# Nanobody variants against a polymerase nucleotidyl transferase domain-containing protein

The target is a polymerase nucleotidyl transferase domain-containing protein from Cyanophyceae.

Target sequence: MLNQPISTVLTQVQQKLKQLYGEQLEKLILYGSQARGTAQPDSDIDILIVLKDVFNYSQESEKISQLIADLCLEYNVLISCAFANSEQLENYDSGFFGNVRKDGLVI

Starting nanobody (VHH), numbered sequentially along the chain: QLQLVESGGGLVQAGGSLRLSCTASGSISVAGWFRQGPGKEREFVAVISRNGSNAYYVDSVKGRFTISRDNAKNTLYLQMNSLKSEDTAVYYCAAKSDSDDPTRYWGKGTRVTVSS

Computed backbone of the complex, before any changes:
């Protein structure tokens, strides 16, 4: 088992998702306990994938599933992904997006 | 080197349930299930954290499949409910050892056939 720094995992996630989405990818945001600095050894890595345009959540989730699973097994960590577009991130008044705007770190 | 042995596959009617097991010859870390349907490439199904507290699923099985583990028995499970013909595949478990060994190990698979 290899314990890798979170920065190594985030670099790989960023590289793979930029390759997959290209110009459609607006940004990637780390959120949750890793972003707050309260993570425990088995804590998830929580990533918000921000896309420029309207998207189908189920379609995008399926599109990344193999890539994310391979990274989870390679780095021995669970990576959980969510999706939003820029309008949702900037304008939606929800607890989730409020917390992401407050604590999230663009990676 | 780690050995993984799947069991629990079989023939089941659509809407039915099956529970797959994967027993490892030693302690395992992050582990998961993959499947290969007829004429398709192997695809991800589910992955679970070392302590069993968190899991990630491919969207097509969410709400129907549950991955779990019993670390005292070095065993990984996949509970499959509301089975569809599209779930027909050979199911493989994959895992890494709890050691410094970076190798991802695979079982030989167990066949699941869902008939309509």
């Amino acid at each position: 088992m290899l314990n890798q720094p979170i920065s190594t995992v985030l670099t790989q996630v960023q590289q793979k998702l930029k390759q997959l989405y290209g110009e459609q990818l607006e940004k990637l945001i780390l959120y949750g306990s890793q972003a707050r600095g309260t993570a425990q050894p088995d804590s998830d890595i929580d990533i918000l994938i921000v896309l420029k345009d309207v998207f189908n959540y189920s379609q995008e989730s399926e599109k990344i599933s193999q890539l994310i699973a391979d990274l989870c097994l390679e780095y021995n960590v669970l990576i959980s992904c969510a999706f939003a577009n820029s309008e949702q991130l900037e304008n939606y008044d929800s607890g989730f997006f409020g917390n992401v705007r407050k604590d999230g770190l663009v990676i | 080197q780690l050995q993984l042995v799947e069991s629990g596959g079989g023939l089941v009617q659509a809407g039915g349930s099956l529970r797959l097991s994967c027993t490892a010859s030693g302690s395992i870390s992050v582990a998961g299930w993959f499947r290969q349907g007829p004429g398709k490439e192997r695809e991800f199904v589910a992955v679970i954290s070392r302590n069993g507290s968190n899991a990630y699923y491919v969207d097509s099985v969410k709400g129907r499949f549950t991955i779990s583990r019993d670390n005292a028995k070095n065993t990984l499970y996949l509970q499959m409910n509301s089975l569809k013909s599209e779930d027909t595949a050979v199911y493989y478990c994959a895992a890494k050892s709890d050691s410094d060994d970076p190798t991802r190990y695979w079982g030989k698979g167990t066949r699941v056939t869902v008939s309509s």

All structures and binding changes here come from computational prediction, and none is measured in the lab.

## N54S

With N54S, in the nanobody's CDR2 loop, the design is predicted to bind better. Asn54 hydrogen-bonds to the target's Asp44 and rests against both that residue and Leu78. Ser54 keeps the hydrogen bond and the Leu78 contact but no longer presses against Asp44, which suggests that a smaller side chain fits more comfortably here. This variant becomes the template, the design on which further mutations are made.

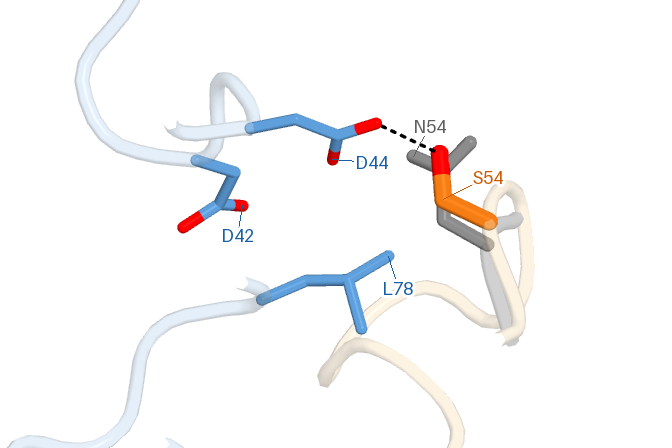
N54S beside target Asp42, Asp44 and Leu78, with the old side chain in gray, the new one in orange and the target's residues in blue. Only one of the repeated predictions is pictured each time, with dashes for its possible hydrogen bonds; a bond that most other predictions lack is treated as absent in the text.

## K96R

The predicted effect of K96R, in CDR3, is positive. Lys96 hydrogen-bonds to the backbone of target Leu73 and Glu74, near the end of a helix, and leans on Leu73. Arg96 does the same, while adding a hydrogen bond to target Asn3 and a contact with Asn76. Arginine's broad guanidinium group can donate hydrogen bonds in several directions, which probably lets it serve the helix end and its neighbors at once. Arg96 joins Ser54 in the template.

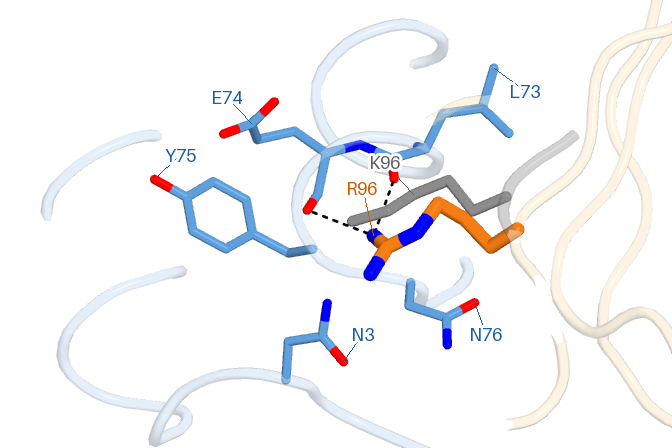
K96R with target Asn3, Leu73, Glu74, Tyr75 and Asn76.

## A55V

The variant with A55V, at the end of CDR2, is expected to be a weaker binder than the template. Alanine and valine both only graze target Leu78, so the contacts do not explain the difference. The branched side chain may be harder to accommodate within the nanobody itself. Ala55 stays.

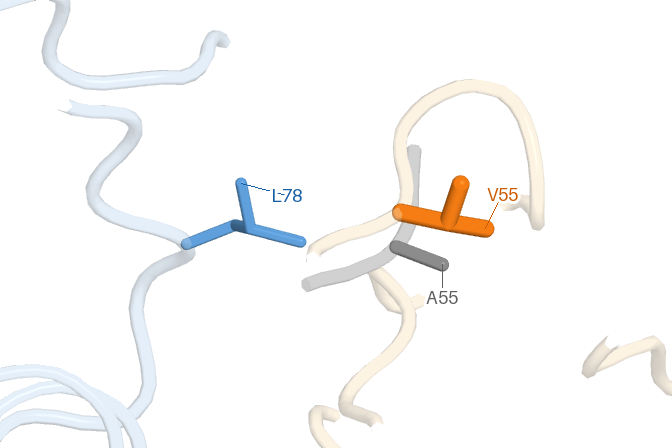
A55V near target Leu78.

## D101N

D101N removes a negative charge from CDR3, and the variant is predicted to bind worse. Neither Asp101 nor Asn101 makes a lasting contact with the target. Elsewhere, binder Arg104 gains packing against target Asp70, which offers no obvious reason for a loss. An indirect effect on the loop's shape or charge balance is possible, and the template keeps Asp101.

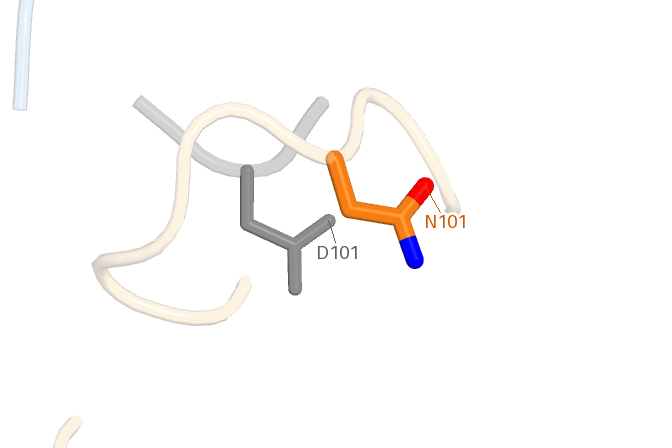
D101N, with no target residue near enough to be drawn.

## S49L

For S49L, in CDR2, the predicted effect is strongly negative. Ser49 lies against target Leu78, whereas the leucine variant cannot be placed on the target with confidence, so its contacts are unknown. Pairing two leucines may look attractive, but a hydrophobic contact helps only if there is room for it, and this spot probably has little. The mutation is dropped.

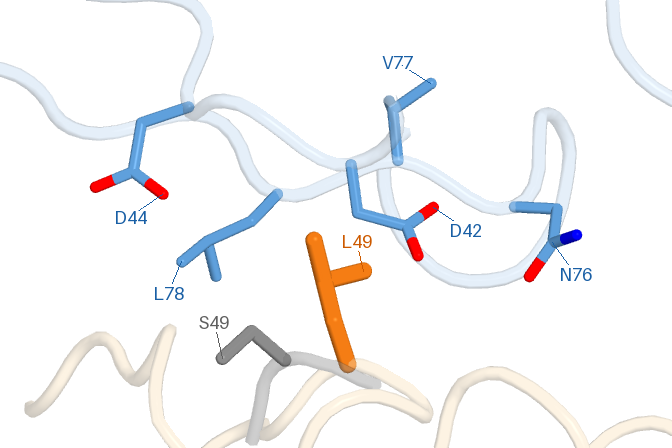
S49L with target Asp42, Asp44, Asn76, Val77 and Leu78.

## V47E

With V47E, on the strand leading into CDR2, the nanobody is predicted to bind far worse. Val47 makes a nonpolar contact with Cys72 on the target's helix, and the glutamate variant has no reliable bound arrangement. A likely cause is the cost of stripping water from a carboxylate and setting it against a hydrophobic surface. Val47 is retained.

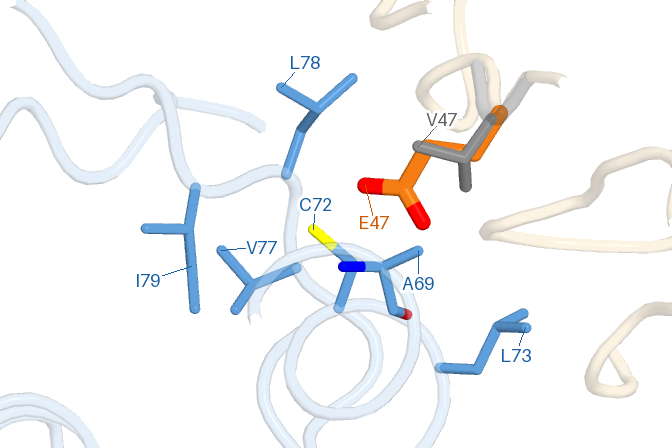
V47E, overlaid on the template's pose, with target Ala69, Cys72, Leu73, Val77, Leu78 and Ile79.

## S49Y

S49Y puts an aromatic ring into CDR2, and the result is expected to be a much weaker binder. The template's Ser49 touches target Leu78, but with tyrosine the modelled complex is too uncertain to interpret. Tyrosine has a hydroxyl, as serine does, yet it shares leucine's poor outcome, which points to bulk as the common problem. The template keeps Ser49.

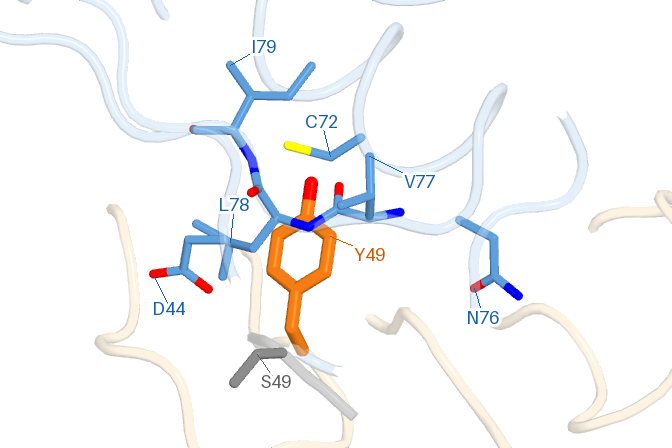
S49Y, overlaid on the template's pose, with target Asp44, Cys72, Asn76, Val77, Leu78 and Ile79.

## S54G

S54G removes a CDR2 side chain, and the predicted effect is neutral. Serine's hydrogen bond to target Asp44 disappears, and Gly54 only brushes Asp44 and Leu78. Elsewhere, binder Val47 gains a contact with target Leu78 and binder Tyr56 with target Ser80, while binder Phe44 loses its packing against target Gln66.

Either these shifts offset the missing hydrogen bond or that bond contributes little. Since glycine matches serine and serine outperforms asparagine, small size seems to be what counts. With no clear gain, Ser54 stays.

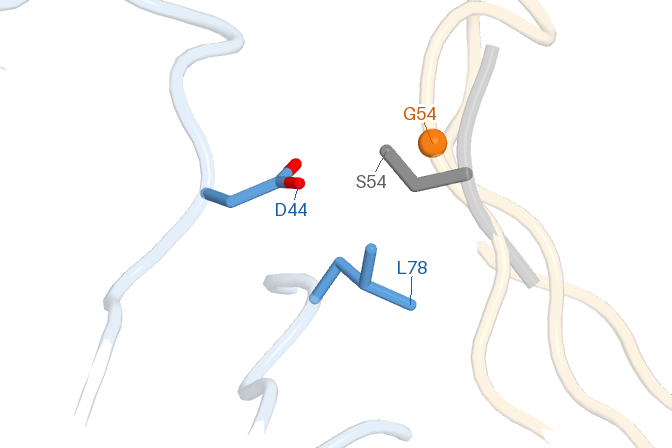
S54G beside target Asp44 and Leu78.

## R96T

The CDR3 variant R96T is predicted to bind much worse. Arg96 hydrogen-bonds to target Asn3 and to the backbone of Leu73 and Glu74, and it lies against Leu73 and Asn76. No dependable placement emerges for the threonine variant. A short, uncharged side chain presumably cannot span the distance to the helix end that both lysine and arginine reach, and Arg96 is kept.

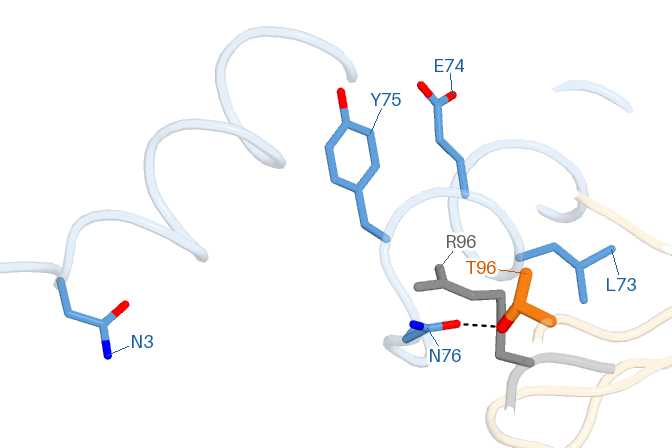
R96T with target Asn3, Leu73, Glu74, Tyr75 and Asn76.

## R104N

R104N, late in CDR3, has a negative predicted effect. Arg104 forms a salt bridge with target Asp70, hydrogen-bonds to its backbone and touches Leu73. Asn104 preserves only the Leu73 contact. The loss most likely reflects the missing interactions with Asp70, an acidic residue better matched by a long, positive side chain than by a short, neutral one. Arg104 remains in the template.

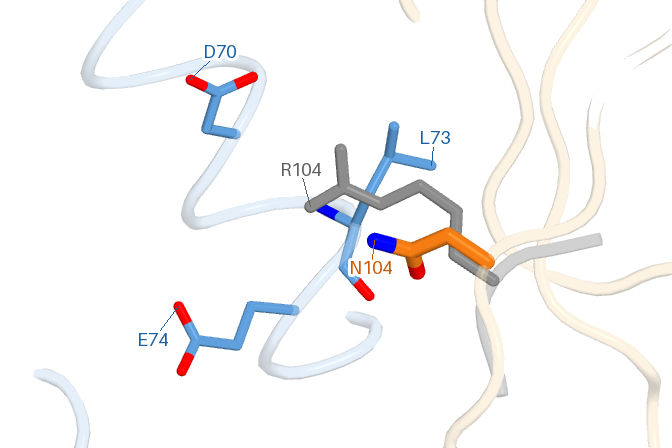
R104N beside target Asp70, Leu73 and Glu74.

## V47F

A nanobody carrying V47F, just ahead of CDR2, is expected to be a far weaker binder. Valine sits against target Cys72, while phenylalanine leaves the binding geometry unresolved. Hydrophobic character alone is apparently not enough at this position, and the rigid ring may be too large for the space beside the helix. The mutation is not carried forward.

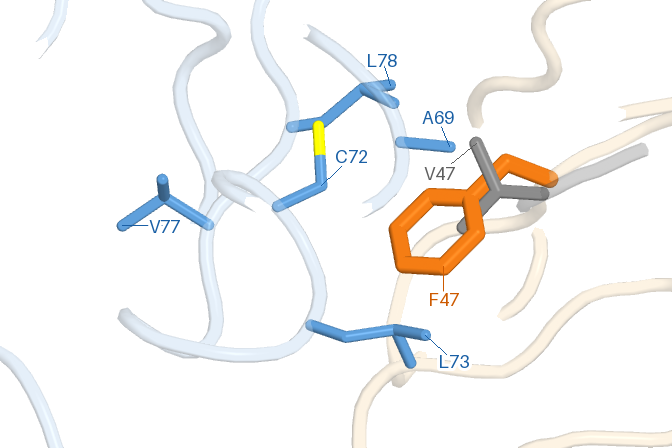
V47F with target Ala69, Cys72, Leu73, Val77 and Leu78.

## S29T

S29T adds a methyl group in CDR1, and the design is predicted to bind worse. Ser29 and Thr29 both hydrogen-bond to target Asn76, so the contacts give no direct explanation. Threonine branches close to the backbone and may restrict the loop or crowd its surroundings. The template is unchanged.

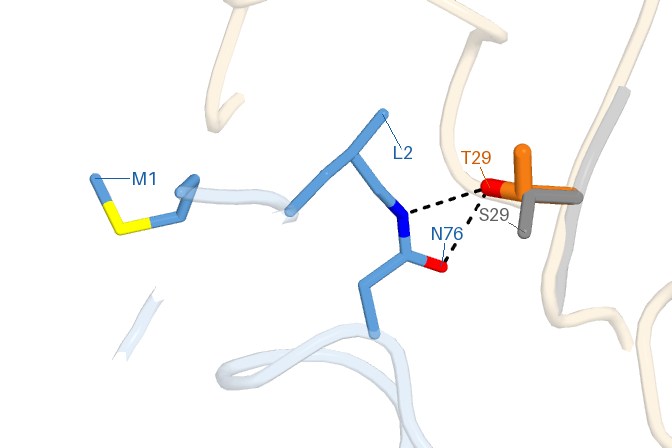
S29T near target Met1, Leu2 and Asn76.

## D101L

The predicted effect of D101L, in CDR3, is negative and large. Asp101 has no persistent partner on the target, and the leucine variant yields no trustworthy complex, so no lost contact accounts for the result. Both replacements at this position remove the charge, and the one that also gives up aspartate's shape and polarity fares worse. That pattern would fit a role in organizing CDR3. Asp101 stays.

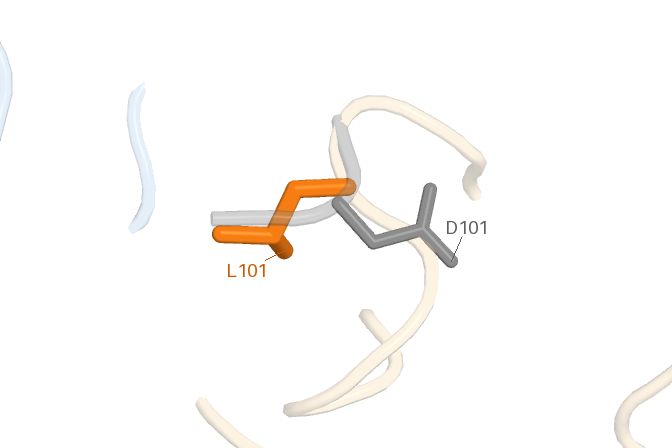
D101L, with no target residue close enough to appear.

## R96Q

With R96Q in CDR3, the design is expected to be a much weaker binder. Arginine engages target Asn3, Leu73, Glu74 and Asn76, but the glutamine model is too uncertain to show whether any of these contacts survive. Glutamine is longer than threonine and can donate hydrogen bonds, yet it is also a poor substitute. The position seems to need the reach or positive charge of lysine and arginine, perhaps both. The template retains Arg96.

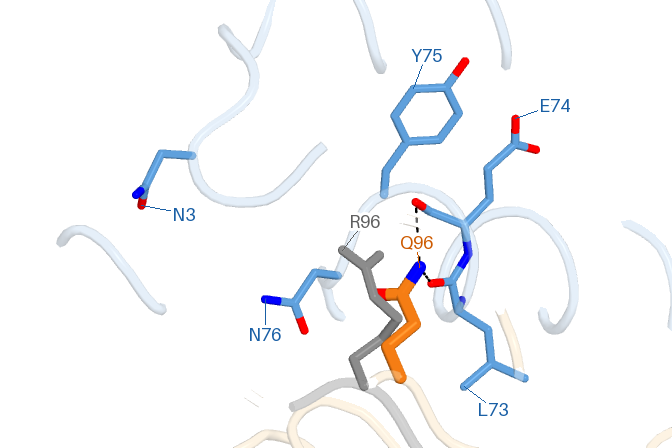
R96Q with target Asn3, Leu73, Glu74, Tyr75 and Asn76.

## S29G

S29G removes a side chain from CDR1, and the variant is predicted to bind better. Serine's hydrogen bond to target Asn76 is lost, leaving Gly29 with only a glancing contact there. Relative to the template, binder Val30 gains packing against target Leu73, and binder Arg50 against target Met1 and Asn76. Binder Ser49 loses its close contact with target Leu78.

Glycine's small size and flexible backbone may let neighboring residues settle more favorably, a reading that also fits the loss with the bulkier threonine. Gly29 enters the template alongside Ser54 and Arg96.

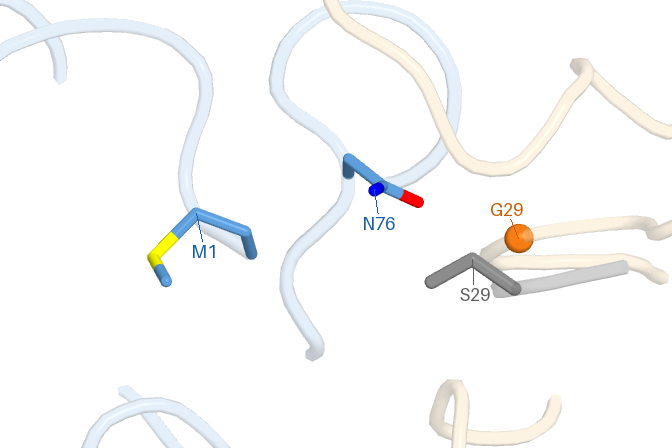
S29G near target Met1 and Asn76.

## S49L with Gly29 present

On the template that now carries Gly29, the CDR2 mutation S49L has a strongly negative predicted effect. Here Ser49 only skims target Asp44 and Leu78, yet the leucine variant again lacks a credible bound position. Light contact does not necessarily mean spare room: a large side chain could still obstruct the target or distort CDR2. Ser49 is kept.

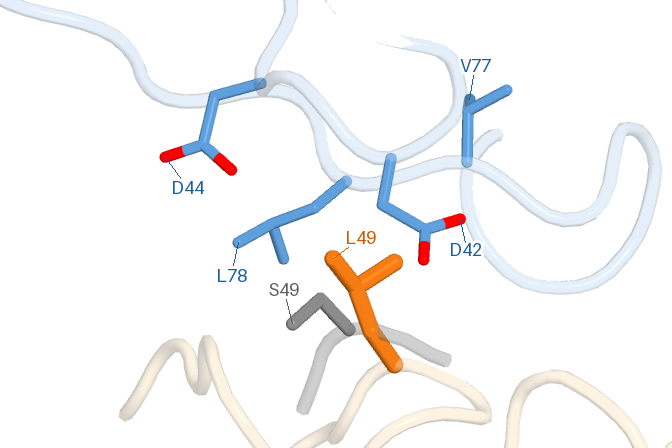
S49L with target Asp42, Asp44, Val77 and Leu78.

## V30Y

The variant with V30Y, in CDR1, is predicted to bind far worse. Val30 nestles among target Cys72, Leu73, Asn76 and Val77 and makes a backbone hydrogen bond to Asn76. With tyrosine, the complex cannot be modelled reliably. The compact valine appears to suit the niche where the target's helix gives way to a loop, and a phenol ring probably overfills it. Val30 stays.

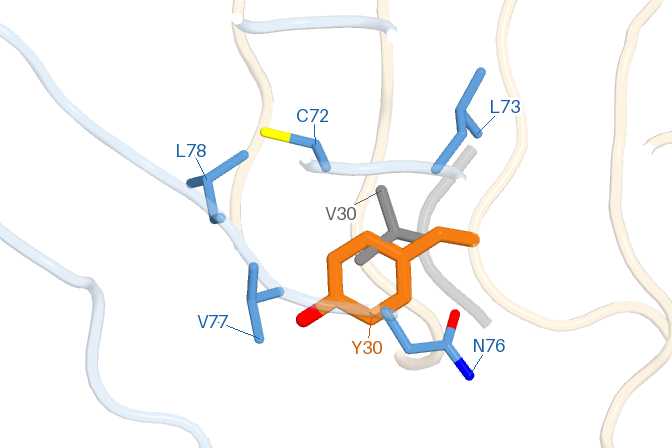
V30Y with target Cys72, Leu73, Asn76, Val77 and Leu78.

## V47L

V47L lengthens the aliphatic side chain just before CDR2, and the variant is predicted to bind about as well as the template. Val47 contacts target Cys72, and Leu47 extends this to Ala69 and Leu73. At the same time, binder Val30 and Arg96 both lose their packing against target Leu73, and Arg96 loses a hydrogen bond to target Asn76 that it makes in this template. The gains and losses appear to cancel, and Val47 is retained.

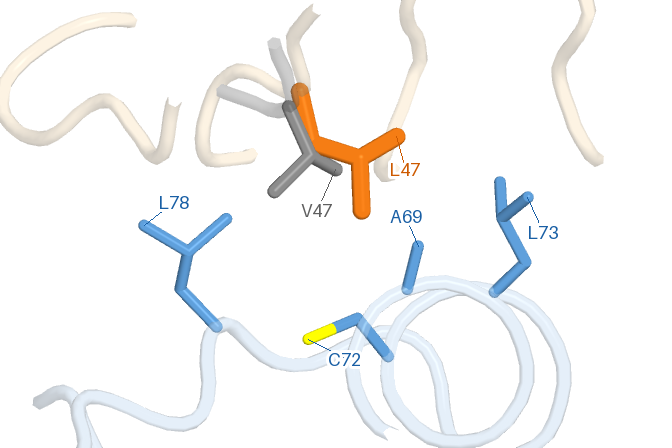
V47L with target Ala69, Cys72, Leu73 and Leu78.

## The design with S29G, N54S and K96R

The best design of the series combines S29G, N54S and K96R. It is predicted to bind far better than the starting nanobody, and its interface is modelled with confidence.

Final sequence: QLQLVESGGGLVQAGGSLRLSCTASGSIGVAGWFRQGPGKEREFVAVISRNGSSAYYVDSVKGRFTISRDNAKNTLYLQMNSLKSEDTAVYYCAARSDSDDPTRYWGKGTRVTVSS

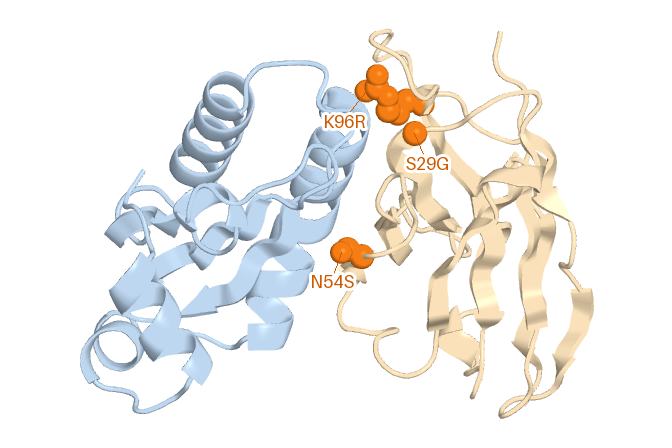
The whole final complex, with the target in pale blue, the binder in pale orange and the side chains that differ from the start as orange spheres.

## What this target wants from a binder

The predictions favor compact hydrophobic side chains against the target's Cys72 and Leu73. Binder Val30 and Val47 fill this role, with Phe34 also touching Leu73. Leucine is tolerated at position 47, without a net gain.

Around that patch, they favor long, positively charged residues. Binder Arg96 hydrogen-bonds to the backbone of target Leu73 and Glu74 and, in the final model, to Asn76. Binder Arg104 pairs with target Asp70. Other loop positions do best when small: glycine at 29, serine at 49, and serine or glycine at 54.

The rest of the modelled interface is untested by mutation. Binder Phe44, Tyr56, Val58 and Asp59 line the target's helical stretch from Ser58 to Ala69. Binder Arg50 forms a salt bridge with target Asp42, and binder Asp98 hydrogen-bonds to target Asn76. Binder Glu43 lies near target Glu62, a possible source of repulsion.

The predictions argue against bulk at binder position 49, tyrosine at 30, phenylalanine or glutamate at 47, and shorter, neutral replacements for Arg96 or Arg104. They also disfavor the branched threonine at 29 and valine at 55. Asp101 is best left in place, even though it has no steady contact with the target.